# A minibinder against a bacterial DUF559 domain-containing protein

The surface this binder covered on its target, a bacterial DUF559 domain-containing protein, had three parts: an N-terminal strand with backbone available for pairing, a helix face of small hydrophobic and charged side chains, and a neighbouring patch of basic, polar and aromatic residues. All structures and binding effects described here were computed rather than measured.

Target sequence: MSMERFSREEQNRRARELRRNMTPEERLLWSRLRSNQMGVAFRKQQALGFYFADFVCFEKKLVVELDGSQHAGSEYDAVRDAELRARGFTVLRFWNNEVRENLEGVMERIAEALA

Starting binder, 94 residues: MKFKLTIILSKEPSFYQINELKSGNKILTFTRVFVNGIGPITVSLRDEDEIEGEEEGFRVPLKKSDLSEELLREILKKVAKELGVEIEPTFKIQ

A model of the two together, with the target as the first chain:
Amino acid sequence: MSMERFSREEQNRRARELRRNMTPEERLLWSRLRSNQMGVAFRKQQALGFYFADFVCFEKKLVVELDGSQHAGSEYDAVRDAELRARGFTVLRFWNNEVRENLEGVMERIAEALA
Amino acid sequence: MKFKLTIILSKEPSFYQINELKSGNKILTFTRVFVNGIGPITVSLRDEDEIEGEEEGFRVPLKKSDLSEELLREILKKVAKELGVEIEPTFKIQ
Repeated sequence: MSMERFSREEQNRRARELRRNMTPEERLLWSRLRSNQMGVAFRKQQALGFYFADFVCFEKKLVVELDGSQHAGSEYDAVRDAELRARGFTVLRFWNNEVRENLEGVMERIAEALA
Repeated sequence: MKFKLTIILSKEPSFYQINELKSGNKILTFTRVFVNGIGPITVSLRDEDEIEGEEEGFRVPLKKSDLSEELLREILKKVAKELGVEIEPTFKIQ
């Protein structure tokens, strides 16, 4: 029986790496989410148990994910999303090209989820 | 410190359960999620004043076909030892 440990030490190390290596699309979206610009606080690259969220608003229990990763559409993503939803989070997922090509549309969908 | 955890054994093909348990200033979270007959059990611990989700614990991948009361007791005993807590499970069938 395999047990996969996750610890605050490993979470901190990974969070630092993710924040240092944010994609251009993540940086673009963060520029619109940071500093309570939408009236609520978001956190970037936030640990949520075993998993990490690109962006999370705890007040509204909203996770926003940018997808251009090799994990898209995998069984891993299905289990991860189910676990986040079991914790009470709504998960919004956008493709990276949506962020680059239609940022205002992305922001509108986020605003609707926060209402 | 000791946590009493009620686990629901369900015949449903897809099922999830989350329990958040408090003992003193500690919060233990138990999650069980099955998607397509596969799903992890997660047991984690945090201080009450820490950020939700910034926890430490264990994720145990399982097949629904292997799930049993006996296996769950074994998993919880090992995880409790590693986390330095006691977990007393109770099972209900639904």

At the start, the binder's fifth strand paired with target E4 and F6. Its second, third and fourth strands lay against the target helix from V79 to R87, and its acidic loop, residues 50 to 55, reached target R8, K61 and R87. Each mutant was made from, and compared with, the best design so far, the current lead.

## F58T

Once F58T was introduced, the predicted interaction weakened sharply. Binder F58, in the fifth strand, had rested against target M3 and R5, and with threonine the complex could not be placed reliably. A short, polar side chain probably could not replace a ring lying across methionine and the aliphatic part of arginine.

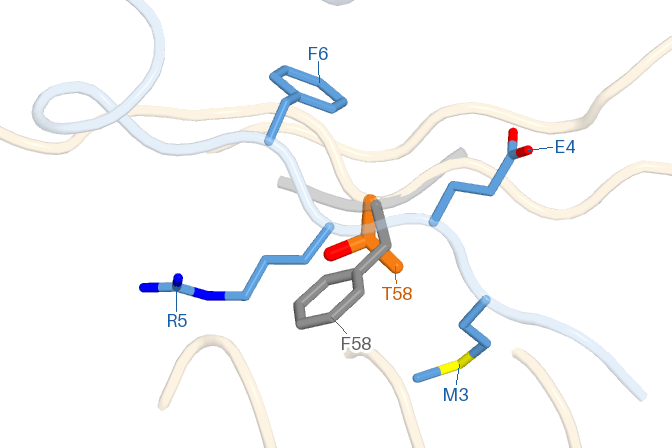
F58T overlaid on the starting pose near target M3 and R5, with the old side chain gray, the new one orange and target residues blue. Each close-up shows one of several predicted models, with close polar atoms joined by dashes; a bond that most other predictions lack is treated as absent in the text.

## R59M

For R59M, the predicted outcome was a loss of affinity. Binder R59 had made both a backbone hydrogen bond and a salt bridge with target E4, while contacting F50 and hydrogen bonding to Y51. Methionine preserved the backbone pairing and the F50 contact, but not the side chain's polar bonds, and binder P61 came away from E4. A new salt bridge from binder E54 to target R43 apparently did not compensate.

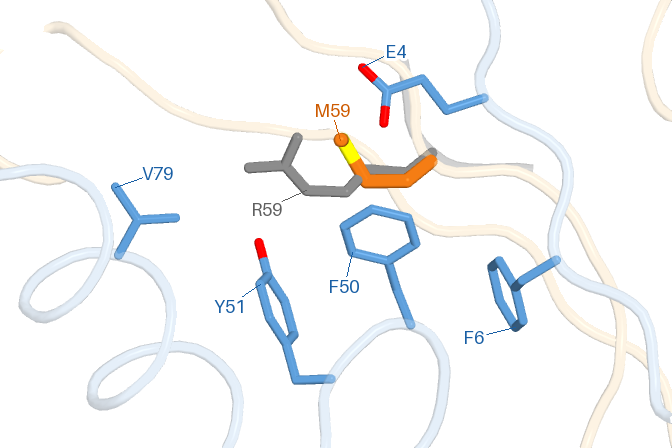
R59M beside target E4, F50 and Y51.

## G57W

With G57W, the computed verdict was severely impaired binding. Binder G57 had paired with the backbone of target F6, whereas the mutant had no well-defined binding mode. An indole likely needed more room than the closely paired strands allowed.

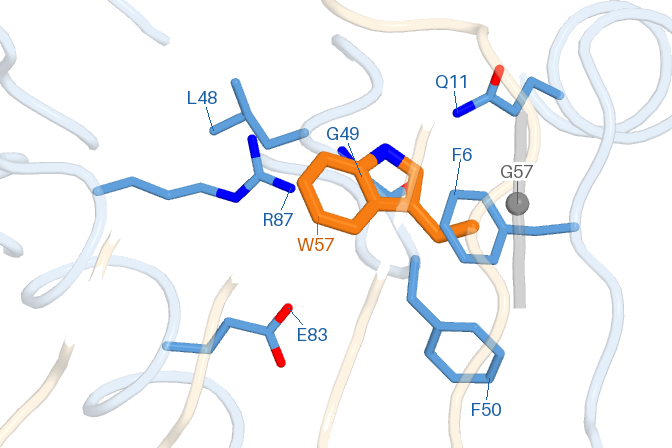
G57W overlaid on the starting pose, among target F6, Q11, G49 and F50.

## G57V

G57V against the current lead gave a large predicted advantage to the lead. Again no dependable pose emerged to preserve the pairing with target F6. Valine is much smaller than tryptophan and normally suits strands, so this site seemed to need the absence of a side chain.

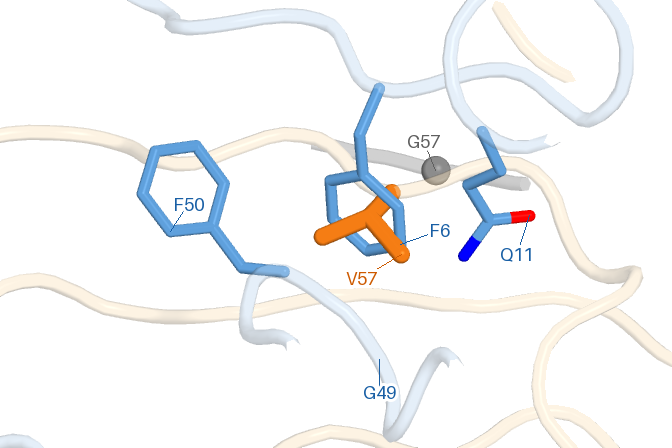
G57V overlaid on the starting pose, near target F6, Q11, G49 and F50.

## V33R

The next mutant, V33R, was modelled as a far looser binder than the current lead. Binder V33, in the third strand, had sat against target A82 and E83. Arginine might in principle pair with that glutamate, but the docking became uncertain, suggesting that a long, charged side chain did not fit between sheet and helix.

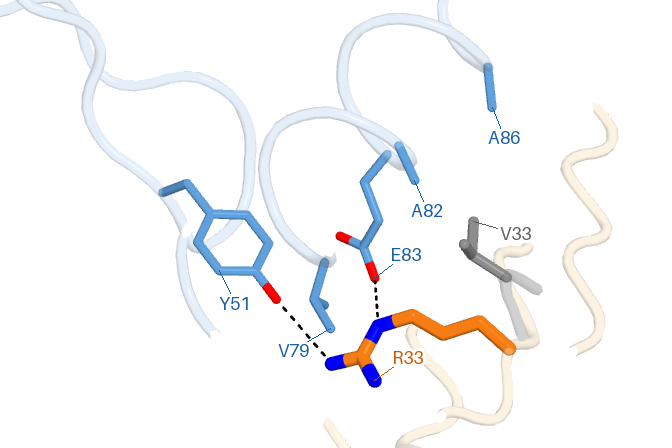
V33R with target V79, A82, E83 and A86.

## R59A

Once R59A was made, predicted binding weakened, and the binder's position was left in doubt. Alanine could supply none of the arginine's side-chain contacts with target E4, F50 and Y51. Together with R59M, this pointed to a need for the guanidinium group.

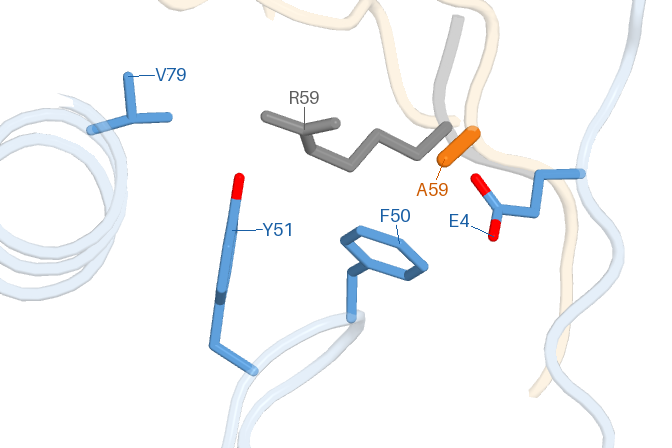
R59A near target E4, F50 and Y51.

## I18S

The predicted outcome for I18S was a gain of affinity. In the second strand, binder I18 had touched target A86 and R87. Serine kept only the A86 contact, while binder E52 gained one with target F89. A smaller, polar residue may have let the nearby loop settle more comfortably. This mutant became the current lead.

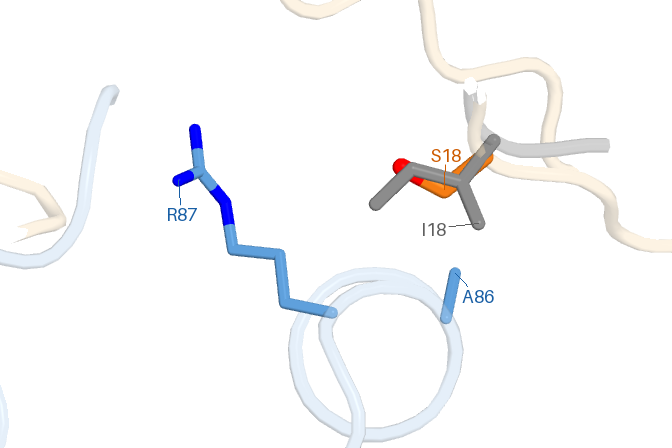
I18S beside target A86 and R87.

## V35A

When V35A was introduced, the computed verdict was impairment. Binder V35 had covered target A78 and V79, and alanine only grazed that end of the helix. Farther off, binder E54 gained a backbone hydrogen bond to target R8, but the loop lost its bonds to target Q11 and its contact with F89. The valine's hydrophobic bulk probably helped seat the whole binder.

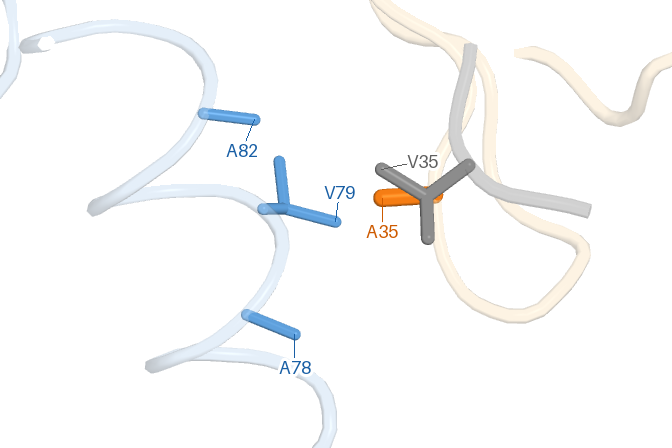
V35A facing target A78, V79 and A82.

## P40A + F58Y

Comparing P40A + F58Y with the current lead, the predicted advantage went to the mutant. Binder P40, in the fourth strand, had leaned on target V79, whereas alanine merely brushed E83. Tyrosine maintained the aromatic contact with target M3 and R5, and binder S18 acquired a hydrogen bond to the backbone of target A86. This comparison could not separate the two mutations, and both were carried forward.

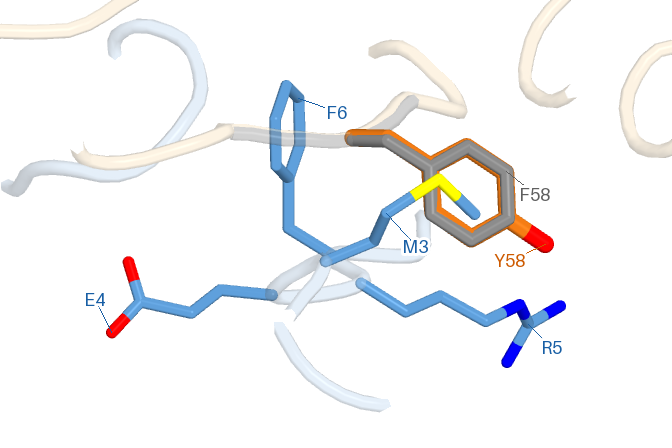
The F58Y mutation against target M3 and R5.

## V33I

The V33I mutant was predicted to bind more loosely than the current lead. Isoleucine still met target A82 and E83, but binder Y16 lost target A86, binder E52 lost F89, and binder R59 lost a salt bridge it had by then formed with E83. One extra methyl group may have been enough to prop the sheet away from the helix.

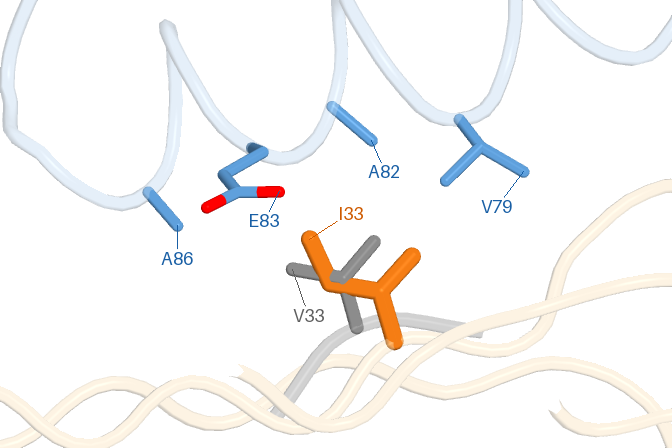
V33I against target V79, A82, E83 and A86.

## Y16L + E56I

Once Y16L + E56I was introduced, the modelled interaction weakened greatly. Leucine did not sustain the tyrosine's contact with target A86. In the fifth strand, binder E56 had formed a salt bridge with target R5 and touched S7, while isoleucine scarcely reached R5 and F6. The acidic loop also rearranged: binder E52 left target K61 and replaced binder E50 as the salt-bridge partner of target R8. Either mutation, or both, could have been responsible.

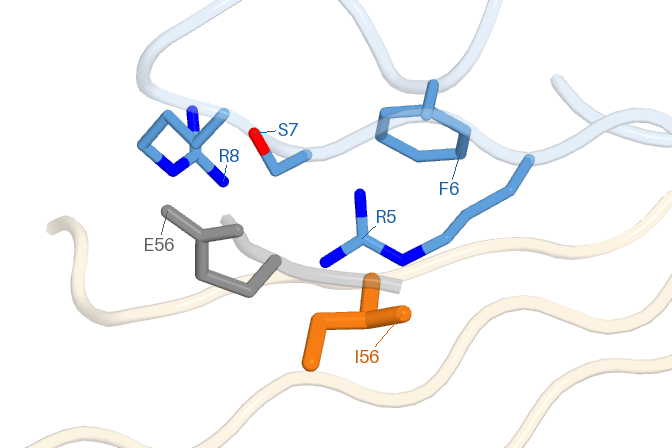
The E56I mutation beside target R5, F6, S7 and R8.

## V35F

For V35F, the prediction was reduced affinity. Phenylalanine retained the contact with target A78 but lost V79, although binder R59 gained packing against target Y51. Since alanine had also fared worse, this shallow patch appeared to favor a side chain of valine's size.

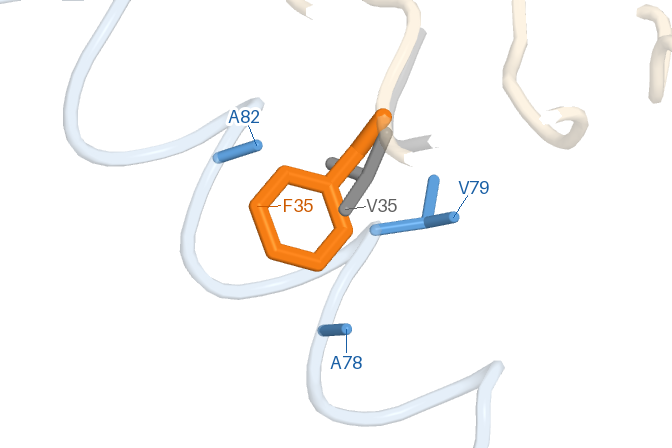
V35F next to target A78, V79 and A82.

## E82Q

With E82Q, the computed verdict was essentially no change, and the lead was retained. This residue of the binder's helix only skimmed target M3 as either glutamate or glutamine, so its charge probably mattered little. An added contact between binder V79 and target M3 brought no evident benefit.

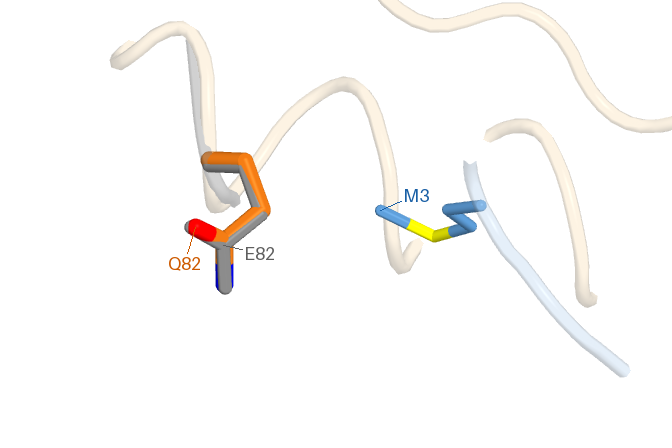
E82Q near target M3.

## G53E

G53E versus the current lead came out heavily in the lead's favor in the prediction. The backbone of binder G53 had hydrogen bonded to target Q11 and to the backbone of G49, and the mutant yielded no trustworthy pose. Although the surrounding surface was basic, the loop likely depended on glycine's close approach or unusual backbone freedom.

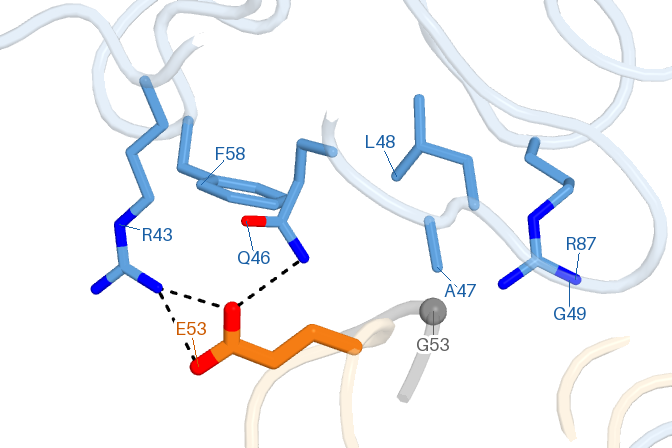
G53E among target R43, Q46, G49 and R87.

## R32L

The mutant carrying R32L was predicted to be a tighter binder and became the current lead. Neither side chain at this third-strand position made lasting contact with the target, and the only gain was binder E50 packing against target R8. The contacts did not really explain the result, though an effect on the binder's own sheet was possible.

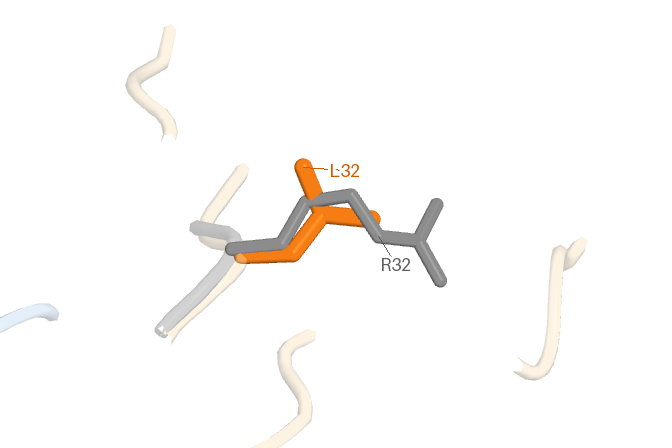
R32L, with no target residue close enough to be drawn.

## Y58F

Once Y58F was introduced, the predicted interaction persisted about unaltered, and tyrosine stayed. Both rings lay against target M3 and R5, so the hydroxyl seemed dispensable. This hinted that P40A had contributed to the earlier gain, although that mutation was never tested alone.

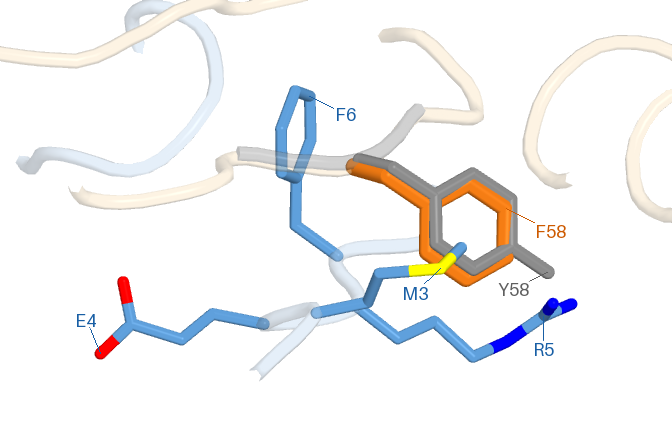
Y58F alongside target M3 and R5.

## P13K + Y58F

For P13K + Y58F, the predicted outcome was no appreciable change in affinity, and neither mutation was kept. Binder position 13 lay in a loop without stable target contact as proline or lysine, while phenylalanine again covered target M3 and R5. Given the tie for Y58F alone, P13K also appeared neutral.

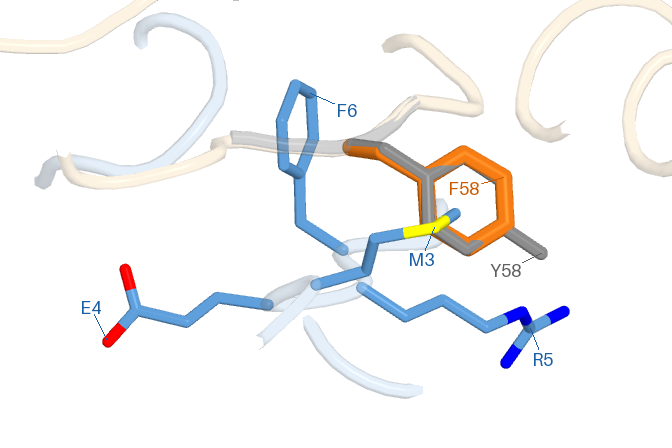
The Y58F mutation of this pair, with target M3, E4, R5 and F6.

## S18K + E54D

With S18K + E54D, the verdict for predicted binding was impairment. Lysine touched target A86 and R87, but gave up serine's hydrogen bond and brought a positive charge near target K61. The shorter aspartate lost the glutamate's hydrogen bond to target Q46 and lay against R8 instead. The loop also let go of target Q11 and F89. Charge repulsion and reduced reach were both plausible causes.

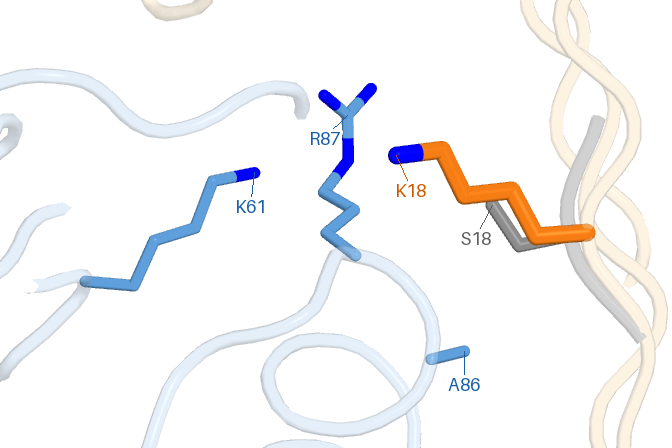
The S18K mutation near target K61, A86 and R87.

## V33F + G53M

Set against V33F + G53M, the current lead held a large predicted advantage. The mutant could not be docked with confidence. Phenylalanine probably crowded target A82 and E83, where valine had fitted, and methionine may have disrupted the glycine's backbone bonds to target Q11 and G49. Both ideas agreed with earlier single mutants, but their shares could not be separated.

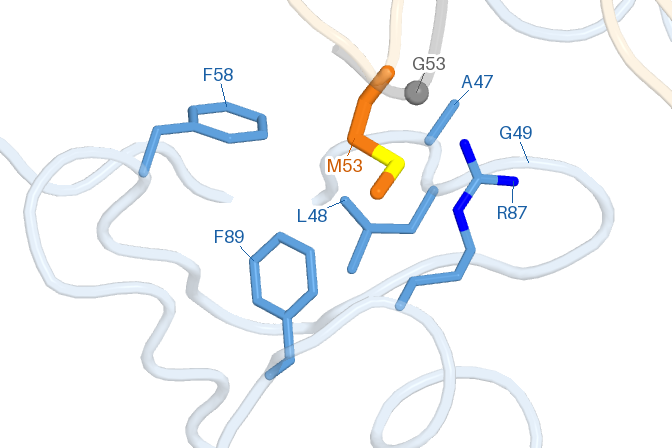
The G53M mutation among target G49, F58, R87 and F89.

## The final design

The best design carried I18S + R32L + P40A + F58Y. It was predicted to bind far better than the starting binder, with a confidently modelled interface.

Final sequence: MKFKLTIILSKEPSFYQSNELKSGNKILTFTLVFVNGIGAITVSLRDEDEIEGEEEGYRVPLKKSDLSEELLREILKKVAKELGVEIEPTFKIQ

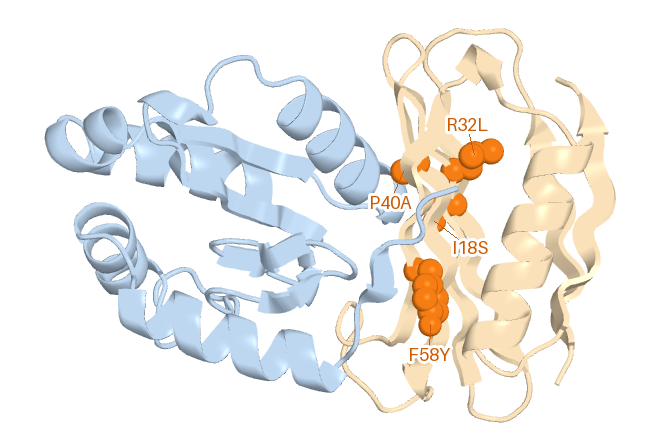
The final complex, with the target pale blue, the binder pale orange and side chains that differ from the start as orange spheres.

## What this target wanted from a binder

Along the target's N-terminal strand, the predictions favored backbone pairing through binder G57 and R59, with phenylalanine or tyrosine at 58 to cover target M3 and R5. Arginine at 59 also reached target E4, F50, Y51 and E83, and neither methionine nor alanine replaced it.

Against the target helix, they favored compact binder residues: valine at 33 and 35, serine at 18 and, less certainly, alanine at 40. Leucine was preferred to arginine at 32, despite making no steady contact.

In and beside the binder's loop, the favored design kept G53 against target Q11 and G49, surrounded by glutamates that met target R5, R8, Q46, K61 and R87. Support for keeping binder Y16, E54 and E56 came only from double mutants. The predictions argued most strongly against adding side chains at binder positions 53 or 57, removing the ring at 58, or placing a large residue at 33.